Researcher: The target is UPF0225 protein Snas_3208: MSPALTDCPCGSGDGFDACCGRLHAGGNAATAEALMRSRYSAFATGDAAYLLRTWHASTRPRRLDLDAATTWTRLEIVAVSEGSLFHREGTVTFAAHHVRGGRVGVQRETSRFVREADQWFYVDGVG

The starting minibinder is: VDDGLSPGERRRRARENLERFREAVAILRRALARAPSVRERKAIVRETAGDFARKAREWLAGMRAEDDRRRLLRLEAEAQRAFRRVLAEQ

Predicted starting complex, target first:
């Protein structure tokens, strides 16, 4: 229950507090990839409020009910397109592994991100 | 990288990329200034320094005019100084 001393769920190799936990606590992601990793960690830890506040207003749902039956086990970053400080948009293609009801599964998505006022926001999945 | 560009198109792209680089440096500086701690500043450096180095290499390869190249190198040096200051913090 103390994520400060555990590896970040996103699989970066850093401790949670120095990685995604920093962003959950109010830091800003400098890149779309950093935001995507932090949103994965928020799914893994059940932080719906973080997911909503990092969602672009044009596509943000009114509420977000996370599936408590899903345990997220591993994140793989497949590809990154743009998403740096040199860009206003970017995509991250990933595979998120999970267990639900004892069954292993993988969610694959290419997520779209935009930067507005020096902050990155998740927009939607595009495949 | 085969750019396939005329000299005029290459100069226009160079100017666009210089403006993009300048803007990225400005965004970096604002992010570092807003960061509340050494830990936050170091995280920003980890997340961004590779992109600055990679973009500088990529865009220099497409620049023929010496003044464009010099301007890009100055912008990269500005970013690198910011990175070094942060990495030296306790």
């Amino acid at each position: 229950m103390s994520p400060a001393l555990t590896d970040c769920p996103c699989g970066s190799g850093d401790g949670f507090d120095a990685c995604c936990g920093r962003l959950h606590a109010g830091g800003n992601a400098a890149t779309a990839e950093a935001l995507m990793r932090s949103r994965y960690s928020a799914f893994a830890t059940g932080d719906a409020a973080y997911l909503l506040r990092t969602w672009h207003a044009s596509t943000r749902p009114r509420r977000l009910d996370l599936d408590a039956a899903t345990t997220w086990t591993r994140l793989e970053i497949v590809a990154v397109s743009e998403g740096s400080l040199f860009h206003r948009e970017g995509t991250v293609t990933f595979a998120a592994h999970h267990v639900r009801g004892g069954r292993v599964g993988v969610q694959r998505e290419t997520s779209r991100f935009v930067r507005e006022a020096d902050q990155w926001f998740y927009v939607d999945g595009v495949g | 990288v085969d750019d396939g560009l005329s000299p005029g198109e290459r100069r226009r792209r160079a100017r666009e990329n210089l403006e993009r680089f300048r803007e990225a440096v400005a965004i970096l500086r604002r992010a570092l200034a807003r960061a509340p701690s050494v830990r936050e500043r170091k995280a920003i450096v980890r997340e961004t320094a590779g992109d600055f180095a990679r973009k500088a290499r990529e865009w220099l390869a497409g620049m023929r005019a010496e003044d464009d190249r010099r301007r890009l190198l100055r912008l990269e040096a500005e970013a690198q100084r910011a990175f070094r200051r942060v990495l030296a913090e306790q």

Modeller: All structures and binding outcomes here are computed predictions, not measurements.

Researcher: Binder residues A43 and K55 rest against target R22 and F86, respectively. With A to G at position 43 and K to F at position 55, should we expect improvement?

Modeller: Yes, improvement is expected, and this mutant becomes the parent sequence. G43 only grazes target R22, which binder R46 now approaches, while F55 contacts target F86 and H87. Aromatic packing may help, but the mutations' effects cannot be separated.

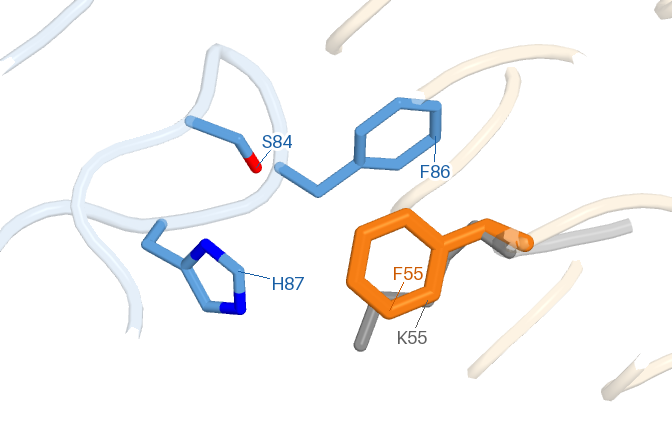
K to F at position 55 beside target S84, F86 and H87, with the old side chain gray, the new orange and target residues blue. Each close-up shows one of several predicted models, with close polar atoms joined by dashes; a bond that most other predictions lack is treated as absent in the text.

Researcher: Binder A24 touches target L85 and F86, and binder I27 touches that same leucine. How does A to W at position 24 with I to D at position 27 fare?

Modeller: Far worse in the prediction, with no reliable binding arrangement. Tryptophan may crowd this hydrophobic patch, or aspartate may bury a charge there.

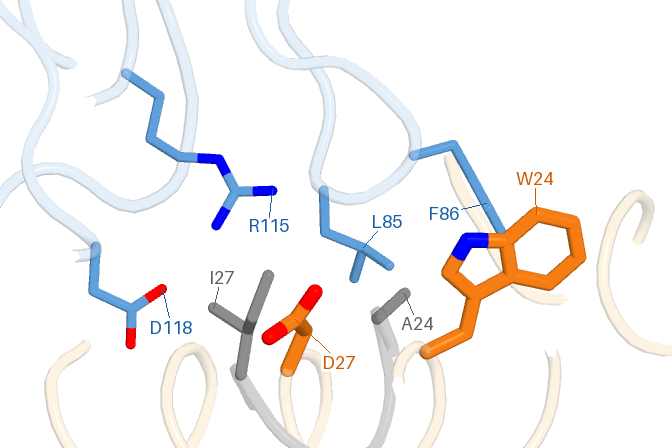
A to W at position 24 and I to D at position 27, with target L85 and F86.

Researcher: Binder F55 lies against target F86 and H87. What is the impact of F to L at position 55?

Modeller: Negligible, the model suggests, so F55 stays. Leucine keeps only the contact with target F86, implying that a nonaromatic hydrophobic side chain suffices.

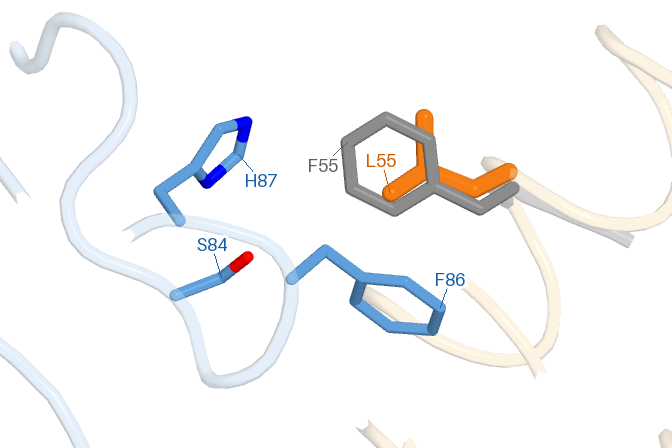
F to L at position 55, with target F86 and H87.

Researcher: Binder E47 forms a salt bridge with target R22, hydrogen-bonds to target A30's backbone and touches target A30 and A34. Binder D51 meets target S84 and F86. True or false: E to D at position 47 with D to L at position 51 weakens binding.

Modeller: True, predicted binding is far poorer. D47 retains only the salt bridge, L51 makes glancing contacts, and binder L28 loses target L85, although binder I27 gains target D118. Either mutation could be responsible.

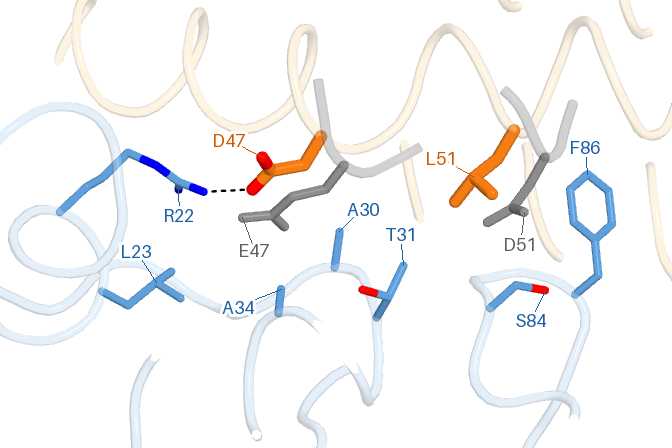
E to D at position 47 and D to L at position 51, with target R22, A30, S84 and F86.

Researcher: Binder F21 contacts target F86. Characterise the outcome of F to Y at position 21.

Modeller: Predicted binding is essentially unchanged, and F21 stays. Tyrosine makes the same contact, so its hydroxyl apparently adds little.

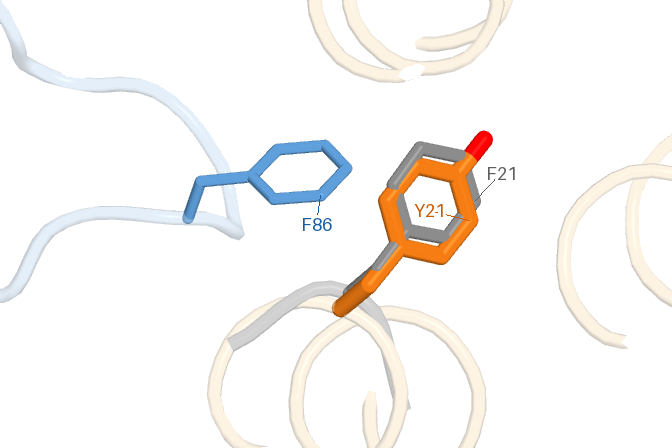
F to Y at position 21, with target F86.

Researcher: Binder D51 sits against target S84 and F86. Explain how D to E at position 51 changes binding.

Modeller: It sharply erodes predicted binding. Glutamate keeps target S84 but loses F86. With the charge unchanged, the extra length is the likely problem.

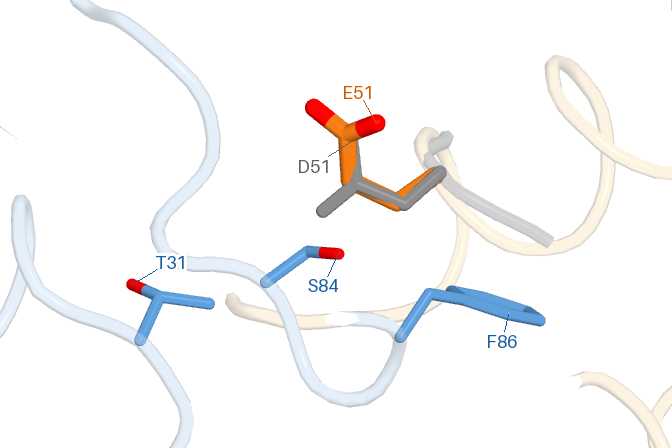
D to E at position 51, with target S84 and F86.

Researcher: Binder E47 engages target R22, A30 and A34. Should we expect improvement from E to M at position 47?

Modeller: No, expect a large decline. Methionine keeps only target A34, and binder R46 loses a hydrogen bond to target A18's backbone. Binder E23 gains salt bridges with target R88 and R115, which apparently cannot replace the lost polar contacts.

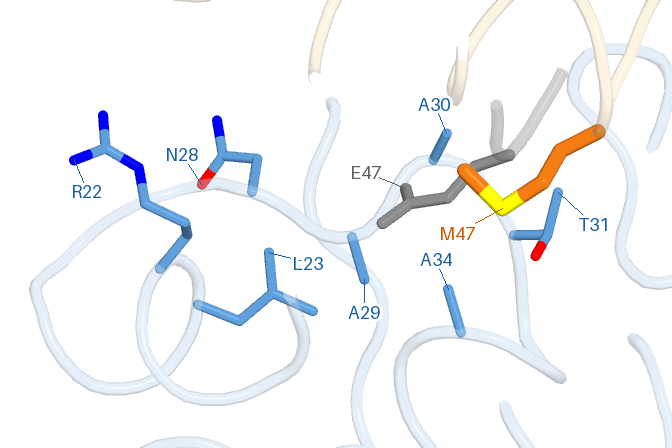
E to M at position 47, with target R22, A30 and A34.

Researcher: Back at binder D51, beside target S84 and F86, how does D to M at position 51 fare against the parent sequence?

Modeller: It is predicted to fare far worse. Methionine touches both residues, but binder L28 loses target L85. A longer side chain may shift the binder against this loop.

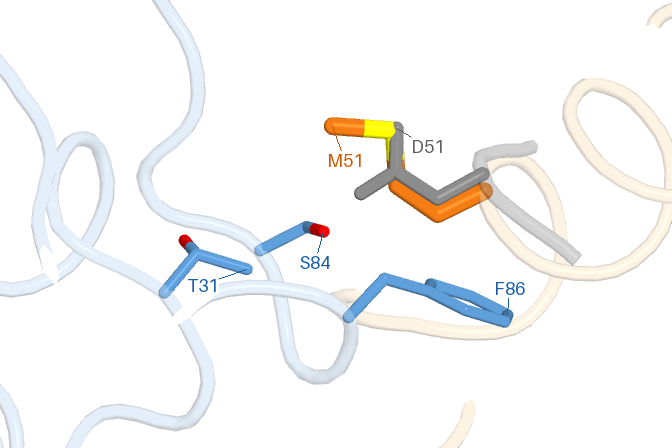
D to M at position 51, with target S84 and F86.

Researcher: Binder R46 pairs with target D14 and bonds to target A18's backbone, near the like charge of target R22. Binder F55 touches target F86 and H87. What is the impact of R to N at position 46 with F to W at position 55?

Modeller: Negative, by the prediction. N46 has no stable contact, while W55 keeps both partners. Losing arginine's polar contacts is a plausible cause, though tryptophan's bulk could contribute.

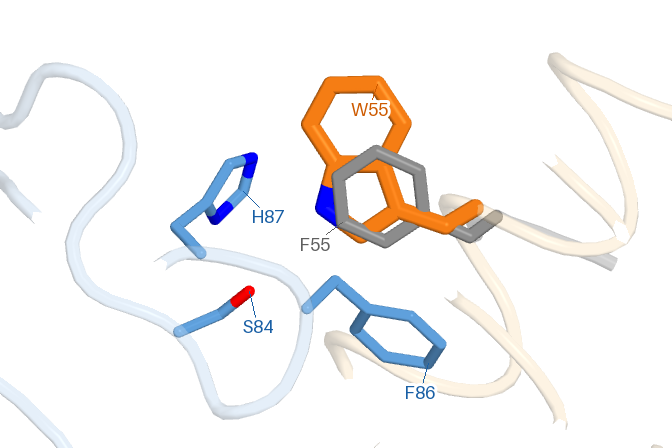
F to W at position 55, with target F86 and H87.

Researcher: Binder R30 forms a salt bridge with target D118, and binder R39 brushes target D17 and R22. True or false: R to N at position 30 with R to V at position 39 weakens binding.

Modeller: False; modelled binding is about equal, and the parent sequence stands. N30 skims target D118, and V39 skims target D17, A18 and R22. That salt bridge seems dispensable, perhaps because binder R34 also pairs with the aspartate.

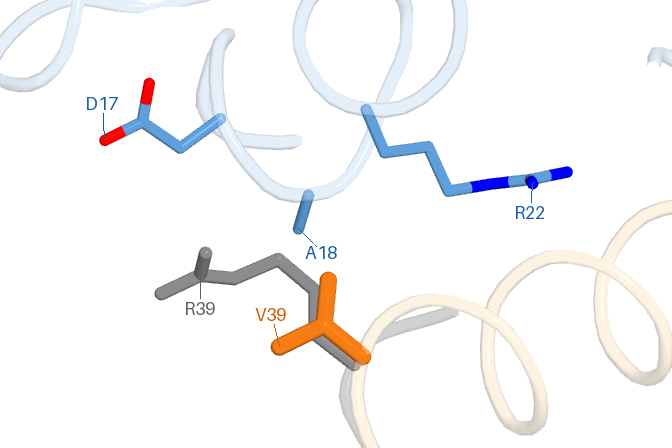
R to V at position 39, with target D17, A18 and R22.

Researcher: Binder F52 nestles against target L85 and F86. Characterise the outcome of F to Y at position 52.

Modeller: Little change is predicted, so F52 stays. Tyrosine keeps both contacts, although binder A24 loses target L85. The retained ring probably preserves the main packing.

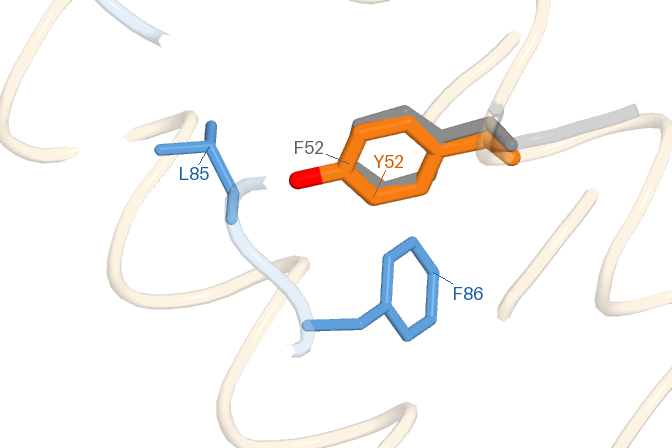
F to Y at position 52, with target L85 and F86.

Researcher: At that same contact with target L85 and F86, explain how F to S at position 52 changes binding.

Modeller: It greatly weakens computed binding. Serine scarcely reaches target F86, and both it and binder L28 lose target L85. Binder E23 and I27 gain target R88 and D118, respectively, but the missing ring probably leaves a costly gap.

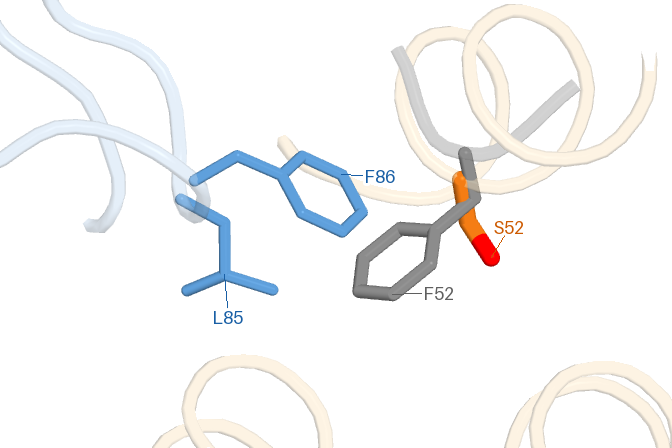
F to S at position 52, with target L85 and F86.

Researcher: Given binder E47's contacts with target R22, A30 and A34, should we expect improvement from E to Q at position 47?

Modeller: No, expect a decline. Glutamine keeps its packing and backbone bond with target A30, loses target A34, and hydrogen-bonds to target R22 in place of the salt bridge. The drop is milder than with methionine, suggesting that charge and hydrogen bonding both count.

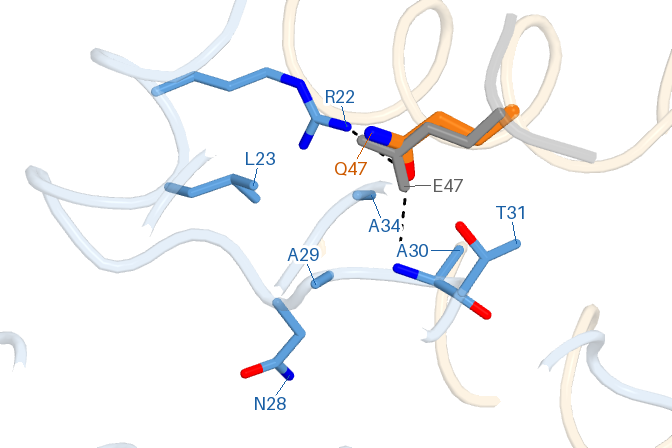
E to Q at position 47, with target R22, A30 and A34.

Researcher: Binder A31 has no consistent target contact. How does A to L at position 31 fare?

Modeller: It is predicted to fare better, and this mutant becomes the parent sequence. Leucine reaches target A30 and L85, probably filling space that alanine leaves empty. Binder E23 also gains a salt bridge with target R88.

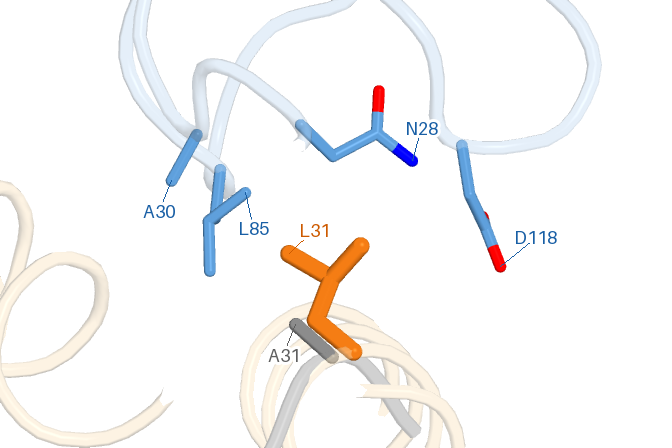
A to L at position 31, with target A30 and L85.

Researcher: Binder I27 touches target L85 and D118, while binder G43 grazes target R22. What is the impact of I to W at position 27 with G to E at position 43?

Modeller: Negative, the model indicates. W27 adds target R115 and W120, but E43 approaches the negative target D14. Binder R39 loses target D17, and binder E40 loses target G27 and N28. Charge repulsion or tryptophan's bulk could be displacing the binder.

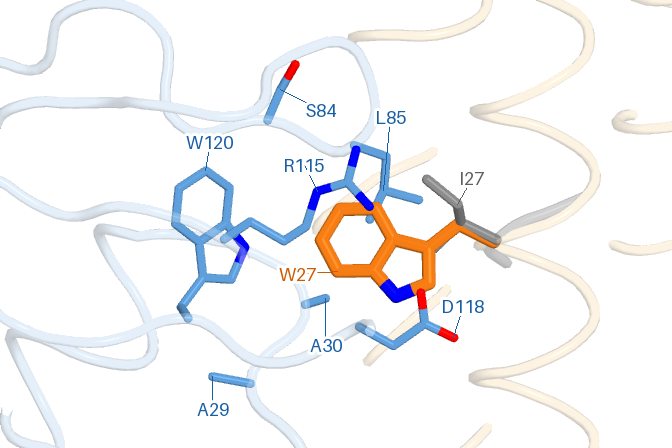
I to W at position 27, with target L85, R115, D118 and W120.

Researcher: Binder E40 forms a salt bridge with target R22, touches target G27 and bonds to target N28's backbone. True or false: E to D at position 40 weakens binding.

Modeller: False; predicted binding improves, and the mutation is kept. D40 gives up target G27 and N28 but keeps the salt bridge and lies against target R22, as binder R39 now does. The shorter acid may allow a snugger fit around that arginine.

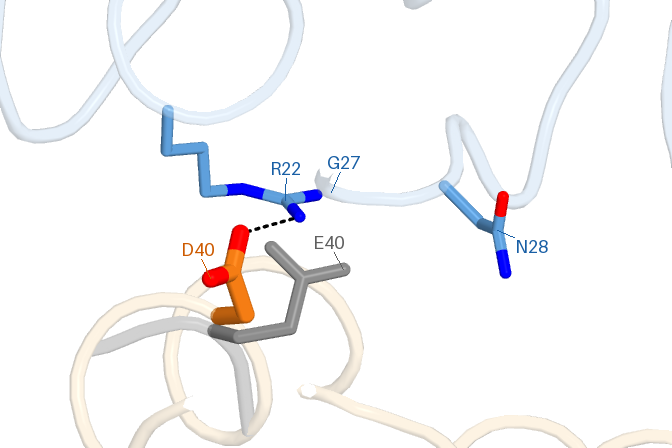
E to D at position 40, with target R22, G27 and N28.

Researcher: Which design is best overall?

Modeller: The one carrying L31, D40, G43 and F55, which has a confidently modelled interface and far better predicted binding than the start: VDDGLSPGERRRRARENLERFREAVAILRRLLARAPSVRDRKGIVRETAGDFARFAREWLAGMRAEDDRRRLLRLEAEAQRAFRRVLAEQ

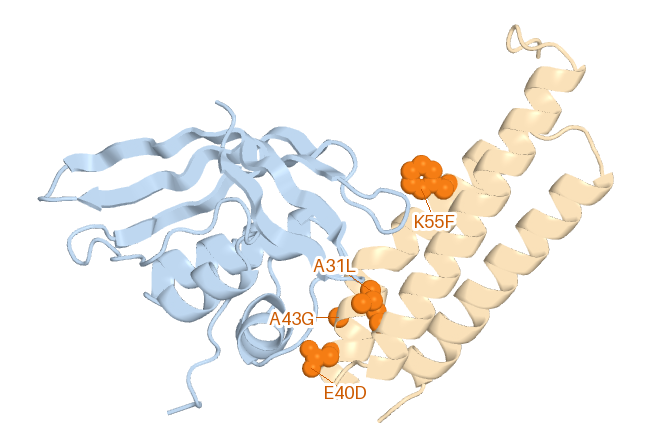
The final complex, with the target pale blue, the binder pale orange and side chains that differ from the start as orange spheres.

Researcher: What does this target want from a binder?

Modeller: The predictions favor hydrophobic cover for the target's loop residues L85 and F86, supplied by binder F21, A24, I27, L28, L31, T48, F52, F55 and W59. Phenylalanine or tyrosine suits positions 21 and 52, leucine suits 31, and phenylalanine or leucine suits 55.

They also favor acids of particular lengths: binder D40 and E47 at target R22, with the glutamate reaching target A30's backbone, and binder D51 beside target S84 and F86.

They disfavor removing the charge at binder position 47, lengthening 51 or shrinking 52 to serine. Less certainly, because these mutations come in pairs, they favor keeping binder R46 and avoiding tryptophan at 24 or 27 and acids at 27 or 43.